Engineer: The target is ribosomal RNA small subunit methyltransferase E from Ureaplasma, with this sequence: MQTYFVNKIKNKRVYLETEDKHHIVNVMRMKVGSQINVVYNNQKYLAEIINLDPLQVNTISFLNTNSELNKEISLFQASIKPSNFEWSVQKATELGIVNFYQLITKYVNDSQLIKTNRVLKIIKEASEQSARTNLMNYYEQTSFSQLIKIASDFDLIIVAYENEQVNYFNDYLTNIKIATKIACVVGPQGGFAIEEIDELKQLTNTIFIKLTKTILRSETASLYLLANLINTCI

The starting design is an 80-residue minibinder: HLSPAQERRAEELRAARYALESRYDGVHKNMKALKRQLQNNPDDPGDVRQAIKDALAGFEQEEDRLMDQLQAHERELAAL

Computed backbone of the complex, before any changes:
Amino acid sequence: MQTYFVNKIKNKRVYLETEDKHHIVNVMRMKVGSQINVVYNNQKYLAEIINLDPLQVNTISFLNTNSELNKEISLFQASIKPSNFEWSVQKATELGIVNFYQLITKYVNDSQLIKTNRVLKIIKEASEQSARTNLMNYYEQTSFSQLIKIASDFDLIIVAYENEQVNYFNDYLTNIKIATKIACVVGPQGGFAIEEIDELKQLTNTIFIKLTKTILRSETASLYLLANLINTCI
Amino acid sequence: HLSPAQERRAEELRAARYALESRYDGVHKNMKALKRQLQNNPDDPGDVRQAIKDALAGFEQEEDRLMDQLQAHERELAAL
């Protein structure tokens, strides 16, 4: 059954984006009486097509479902090549991440190539296909100093750091399990500058981990870290 | 099975509804842009942020008015 994140629901009347109207009528070729799911204000509804021309969609019933995680997980993904960045956005959405930050660090290049409207469309589509009830928040062009400024808002900050020699994810499992608001920080292919690591080390709520014995691409590192983290969510 | 007069009225209602939907889409696009500006600029001066919130409230009133007009057109069209 198709799911759409919609603009508004008022008096059972559903107000769809223009692109979704086209998808219902011209791509899926749905008919009067066809049922869809709609999501508005973090609430999911069963809805029915009442008329095709003009398109009219009404809610039938509230669906009391919650697919969201029991932790608030944020990812600070270093801005990388657009196709890889967009892939990480899509996978973070599927994994139930709450906040996704386009992180700008010293060795990030060409961050302006990432198009916010494209990212927002990927989030909406991935949320619809993965049965989420909330849209992931996206923060464009987040500087490293901005990350440091908001760091105290998190219970735990996990930095994926290739030069970490001793500690892996499981070495901090107890800290991770008790934390409810977690930030994951993943650098660009060139890694973090030394001064960036030094600033992160000054934070009392930060841990540094090596992900694997092999060298991971930035977007792979993000997926690996998030997948391990999601396993700690009941 | 509509009369010629009913067909003309139905066409008028569909054209008016199309125009209202276009205006609604524009209002909603503006609201989305202003909400993102607030989200991405938490450090903006309070008077700037309040002006954006006031503009959003104005767009919300316009959104409600357009939705009422759309529903009225839908009811009349269904009655034909």

Where does it sit?

Analyst: Its two helices lie across target strands and neighboring loops and helices, a surface that mixes charged side chains with Tyr15 and Pro54. All the structures here are computed models of the complex, and every binding outcome is a prediction drawn from them, not a measurement.

Engineer: Call the best design so far the template. The first candidate is D43S, in the binder's loop, where Asp43 forms a salt bridge with target Lys149.

Analyst: It scores about level with the template, which stays. Ser43 makes no steady contact, and the bridge from binder Asp64 to target Lys10 also disappears. The loop's charge pair seems dispensable.

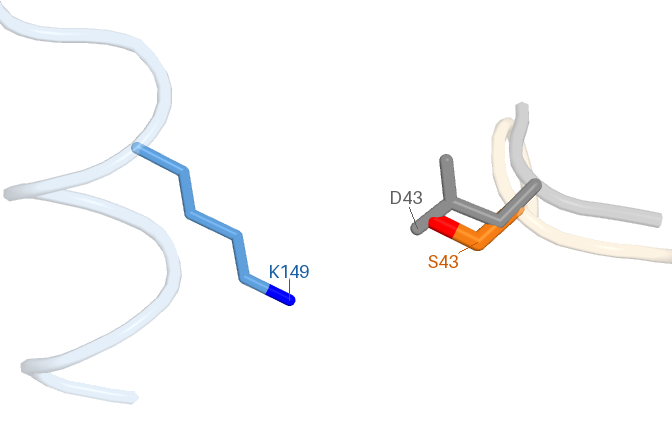
D43S beside target Lys149, with the old side chain gray, the new one orange and target residues blue. Throughout, dashed lines are the polar contacts of just the one model drawn; the text counts only contacts that most of the models share.

Engineer: What about D64Q? Asp64, on the binder's second helix, pairs with target Lys10.

Analyst: That swap is predicted to weaken binding sharply, and the binder has no reliable placement. Losing the negative charge may matter, although the previous candidate loses this bridge at no evident cost, so the bridge alone doesn't explain it.

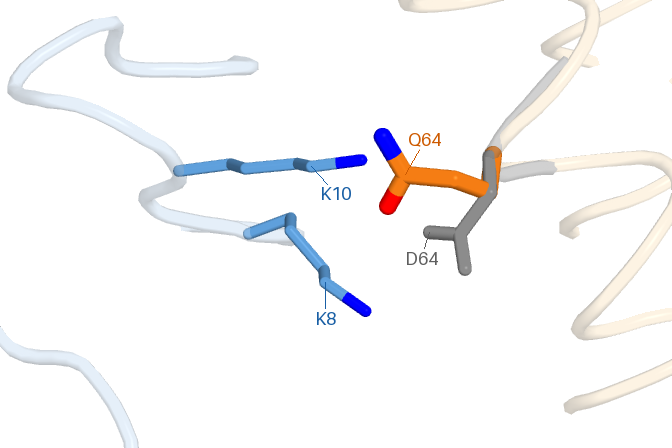
D64Q overlaid on the template's pose, with target Lys8 and Lys10.

Engineer: D64E/D68E lengthens both second-helix aspartates that pair with target Lys10. How does it fare?

Analyst: Far below the template, with no trustworthy pose. Charge is preserved, so side-chain length or geometry may matter too, though the two swaps can't be judged separately.

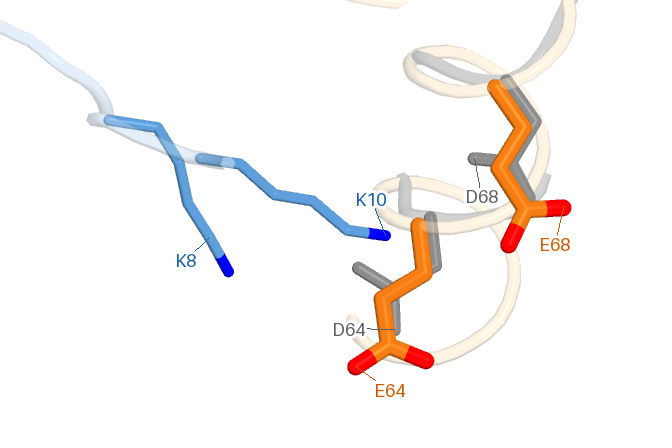
D64E/D68E overlaid on the template's pose, with target Lys8 and Lys10.

Engineer: On the first helix, His28 rests against target Asn7 and hydrogen-bonds to its backbone. What does H28Q do?

Analyst: Predicted binding weakens greatly, and the binder's position becomes uncertain. Glutamine can also form hydrogen bonds, so the shape of histidine's flat ring may be what suits this spot.

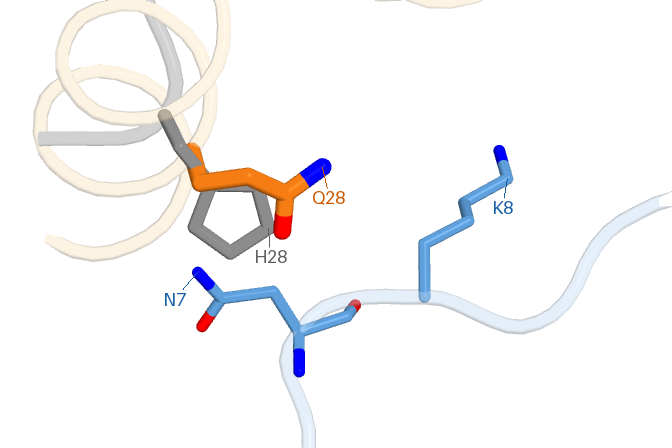
H28Q placed on the template's pose, near target Asn7 and Lys8.

Engineer: And L70I? Leu70, on the second helix, only grazes target Tyr15.

Analyst: This candidate scores far above the template and replaces it. Ile70 merely brushes target Arg13 and Tyr15, but contacts appear on the first helix: binder Arg14 and Tyr18 meet target Pro54, and Tyr18 hydrogen-bonds to target Asp53. Isoleucine branches nearer the backbone and may adjust how the helices sit. Its own contacts don't explain so large a gain.

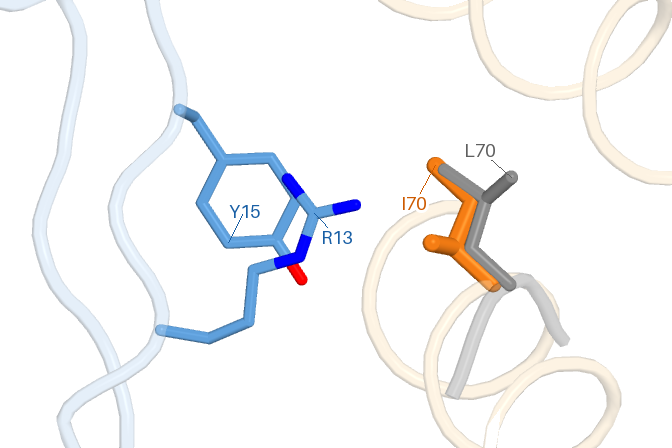
L70I with target Arg13 and Tyr15.

Engineer: Y24P/E63Q changes both helices. Binder Tyr24 lies against target Tyr15, and binder Glu63 forms a salt bridge with target Lys8.

Analyst: Together they are predicted to weaken binding severely, leaving no dependable pose. Proline tends to disrupt a helix and glutamine removes a charge, so either could be responsible.

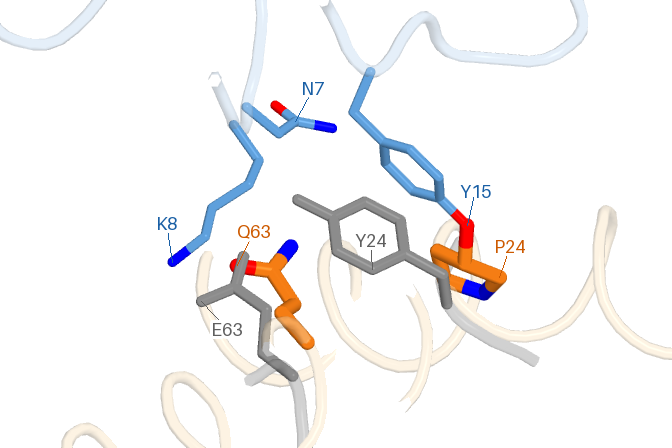
Y24P/E63Q with target Asn7, Lys8 and Tyr15.

Engineer: How about Y24W/K32R? Tyr24 has that same contact with Tyr15, while Lys32, further along the first helix, hydrogen-bonds to target Asn7 and pairs with target Glu17.

Analyst: The pair scores far below the template. Trp24 touches target Tyr15, Leu16 and Glu17, and Arg32 keeps the salt bridge but loses Asn7. Binder Asp25 now sits against the like-charged Glu17. Binder Arg17 gains a bridge to target Asp53, but binder Tyr18 loses its bond there, and binder Arg14 leaves Pro54. The bulkier side chains may shift the helix unfavorably.

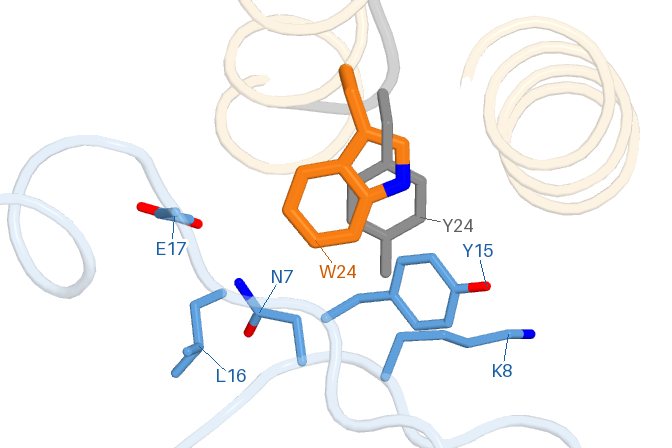
Y24W with target Asn7, Lys8, Tyr15, Leu16 and Glu17.

Engineer: Asn40, late in the first helix, hydrogen-bonds to target Glu140. What happens with N40Y?

Analyst: It is predicted to weaken binding by a wide margin, and no convincing pose emerges. A large ring probably can't reproduce the small amide's hydrogen bond in the same space.

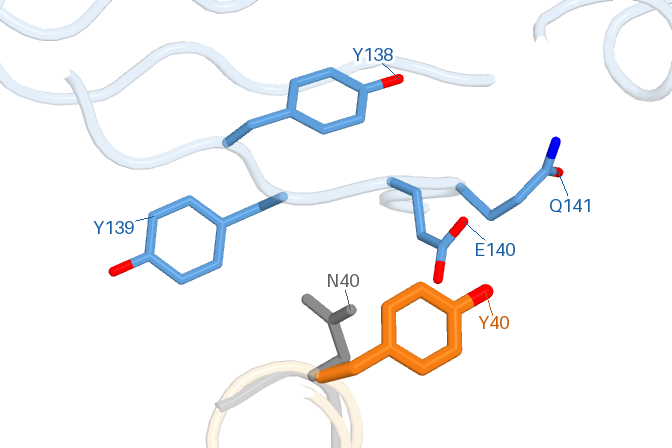
N40Y overlaid on the template's pose, with target Tyr138, Tyr139, Glu140 and Gln141.

Engineer: R14K/Y24L sits on the first helix, where Arg14 contacts target Asp53 and Pro54, and Tyr24 contacts target Tyr15. What is the result?

Analyst: It is predicted to strengthen binding, and both swaps join L70I in the template. Lys14 and Leu24 keep the same partners, and binder Glu63 now also nestles against target Lys8. Leucine favors helices and is smaller than tyrosine, which would fit the results with proline and tryptophan, but neither swap can take the credit alone.

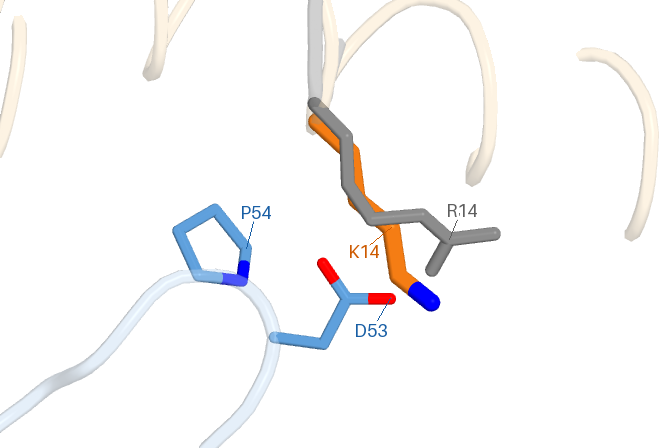
R14K with target Asp53 and Pro54.

Engineer: Next is D25V. Asp25, on the first helix, hydrogen-bonds to target Thr18.

Analyst: Valine scores far below the template, and the complex is no longer modeled with confidence. Its side chain can't form that hydrogen bond, a plausible cause.

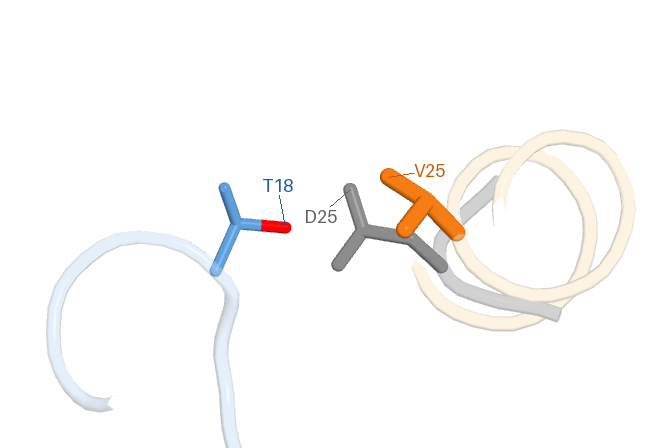
D25V placed on the template's pose, beside target Thr18.

Engineer: What of K14H/E74Q? Binder Lys14 touches target Asp53 and Pro54. Glu74, on the second helix, lies against target Arg13 and Gln56 and forms a salt bridge with the arginine.

Analyst: Much weaker binding is predicted, without a settled pose. Glutamine gives up the salt bridge, and histidine is shorter than lysine and mostly neutral. Either change, or both, could account for it.

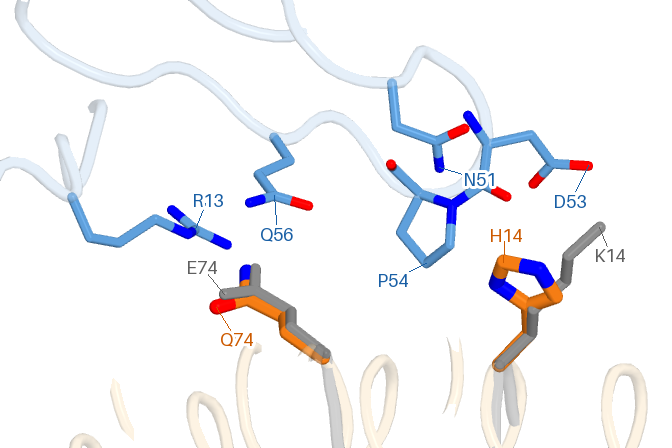
K14H/E74Q overlaid on the template's pose, with target Arg13, Asp53, Pro54 and Gln56.

Engineer: Binder Glu63 both touches target Lys8 and pairs with its charge. How does E63W compare?

Analyst: It scores far below the template, and its placement is unclear. Both candidates that remove this acid fare badly, which suggests Lys8 favors a negative partner, though tryptophan's bulk may also contribute.

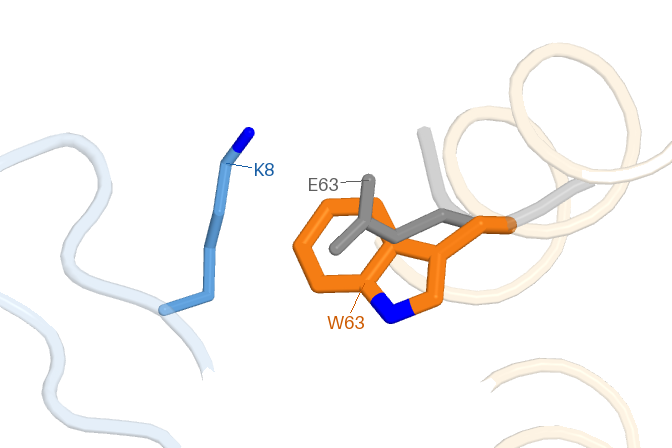
E63W placed on the template's pose, beside target Lys8.

Engineer: E21K reverses a charge on the first helix, where Glu21 bridges target Arg13 and target Lys21.

Analyst: The reversal is predicted to weaken binding heavily, with no reliable arrangement of the chains. It likely turns attraction to those positive side chains into repulsion.

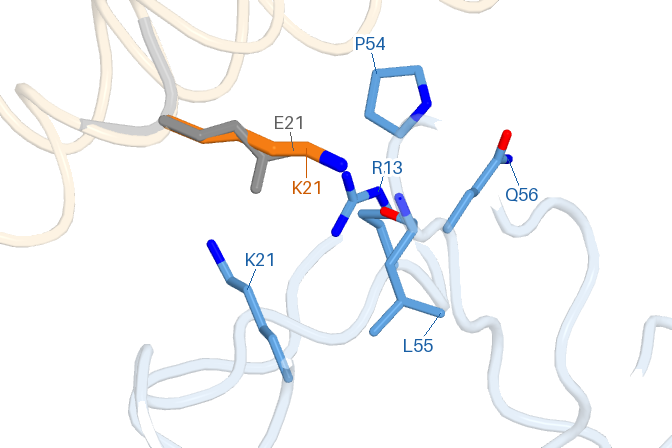
E21K overlaid on the template's pose, with target Arg13, Lys21 and Pro54.

Engineer: And D25Y, replacing the binder aspartate that bonds to target Thr18?

Analyst: This too scores far below the template and lacks a credible pose. Neither valine nor tyrosine, despite its hydroxyl, stands in for aspartate, so a short, negative hydrogen-bond acceptor seems preferred near target Thr18 and Lys21.

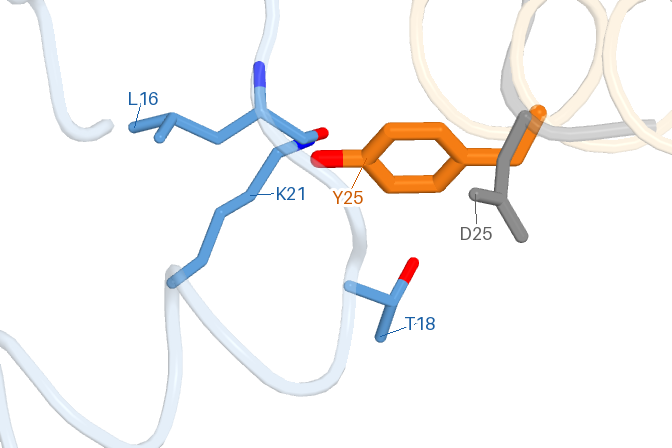
D25Y placed on the template's pose, with target Leu16, Thr18 and Lys21.

Engineer: What does R17I do? Arg17, on the first helix, touches target Pro54, hydrogen-bonds to the backbone of target Leu55 and sits near the like-charged target Arg13.

Analyst: It scores above the template and is carried forward. Ile17 keeps the Pro54 contact without the hydrogen bond, and binder Glu74 stops packing against Arg13 while retaining their salt bridge. Relief of charge repulsion, with a nonpolar surface facing the proline ring, probably outweighs those losses.

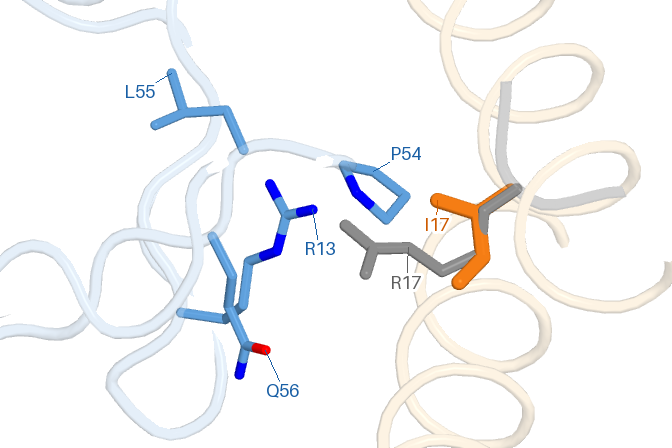
R17I with target Arg13, Pro54, Leu55 and Gln56.

Engineer: Which design is best overall?

Analyst: R14K/R17I/Y24L/L70I, which scores far above the start and has a confidently modeled interface. Its sequence is: HLSPAQERRAEELKAAIYALESRLDGVHKNMKALKRQLQNNPDDPGDVRQAIKDALAGFEQEEDRLMDQIQAHERELAAL

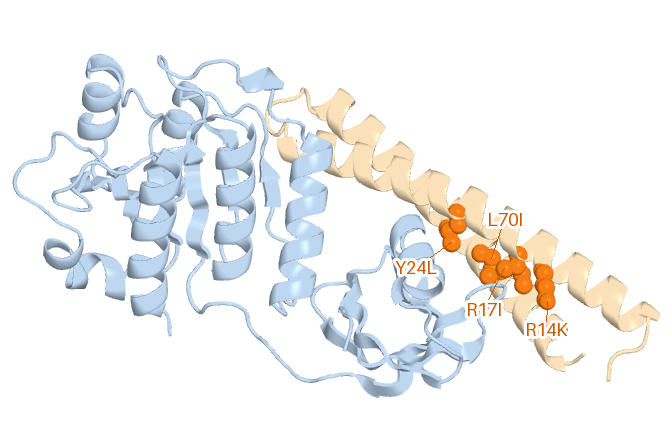
The whole final complex, with the target pale blue, the binder pale orange and side chains that differ from the start as orange spheres.

Engineer: So what does this target want from a binder?

Analyst: The predictions favor acids facing its positive residues: binder Glu21 and Glu74 at Arg13, Glu21 and Asp25 at Lys21, Glu63 at Lys8, and the short Asp64 and Asp68 at Lys10. They also favor compact hydrogen-bonding groups, with binder Asp25 at target Thr18, His28 at Asn7 and Asn40 at Glu140.

Around target Tyr15, they favor moderately sized nonpolar side chains such as binder Leu24 and Ile70. Target Pro54 is covered by binder Lys14, Ile17 and Tyr18, with isoleucine preferred over an arginine so close to target Arg13. The evidence for binder positions 14, 24, 68 and 74 comes only from paired swaps, while loop position 43 tolerates serine.

The predictions argue against neutralizing or reversing the helical interface acids, putting proline within a helix, or replacing polar contact residues with large aromatic rings.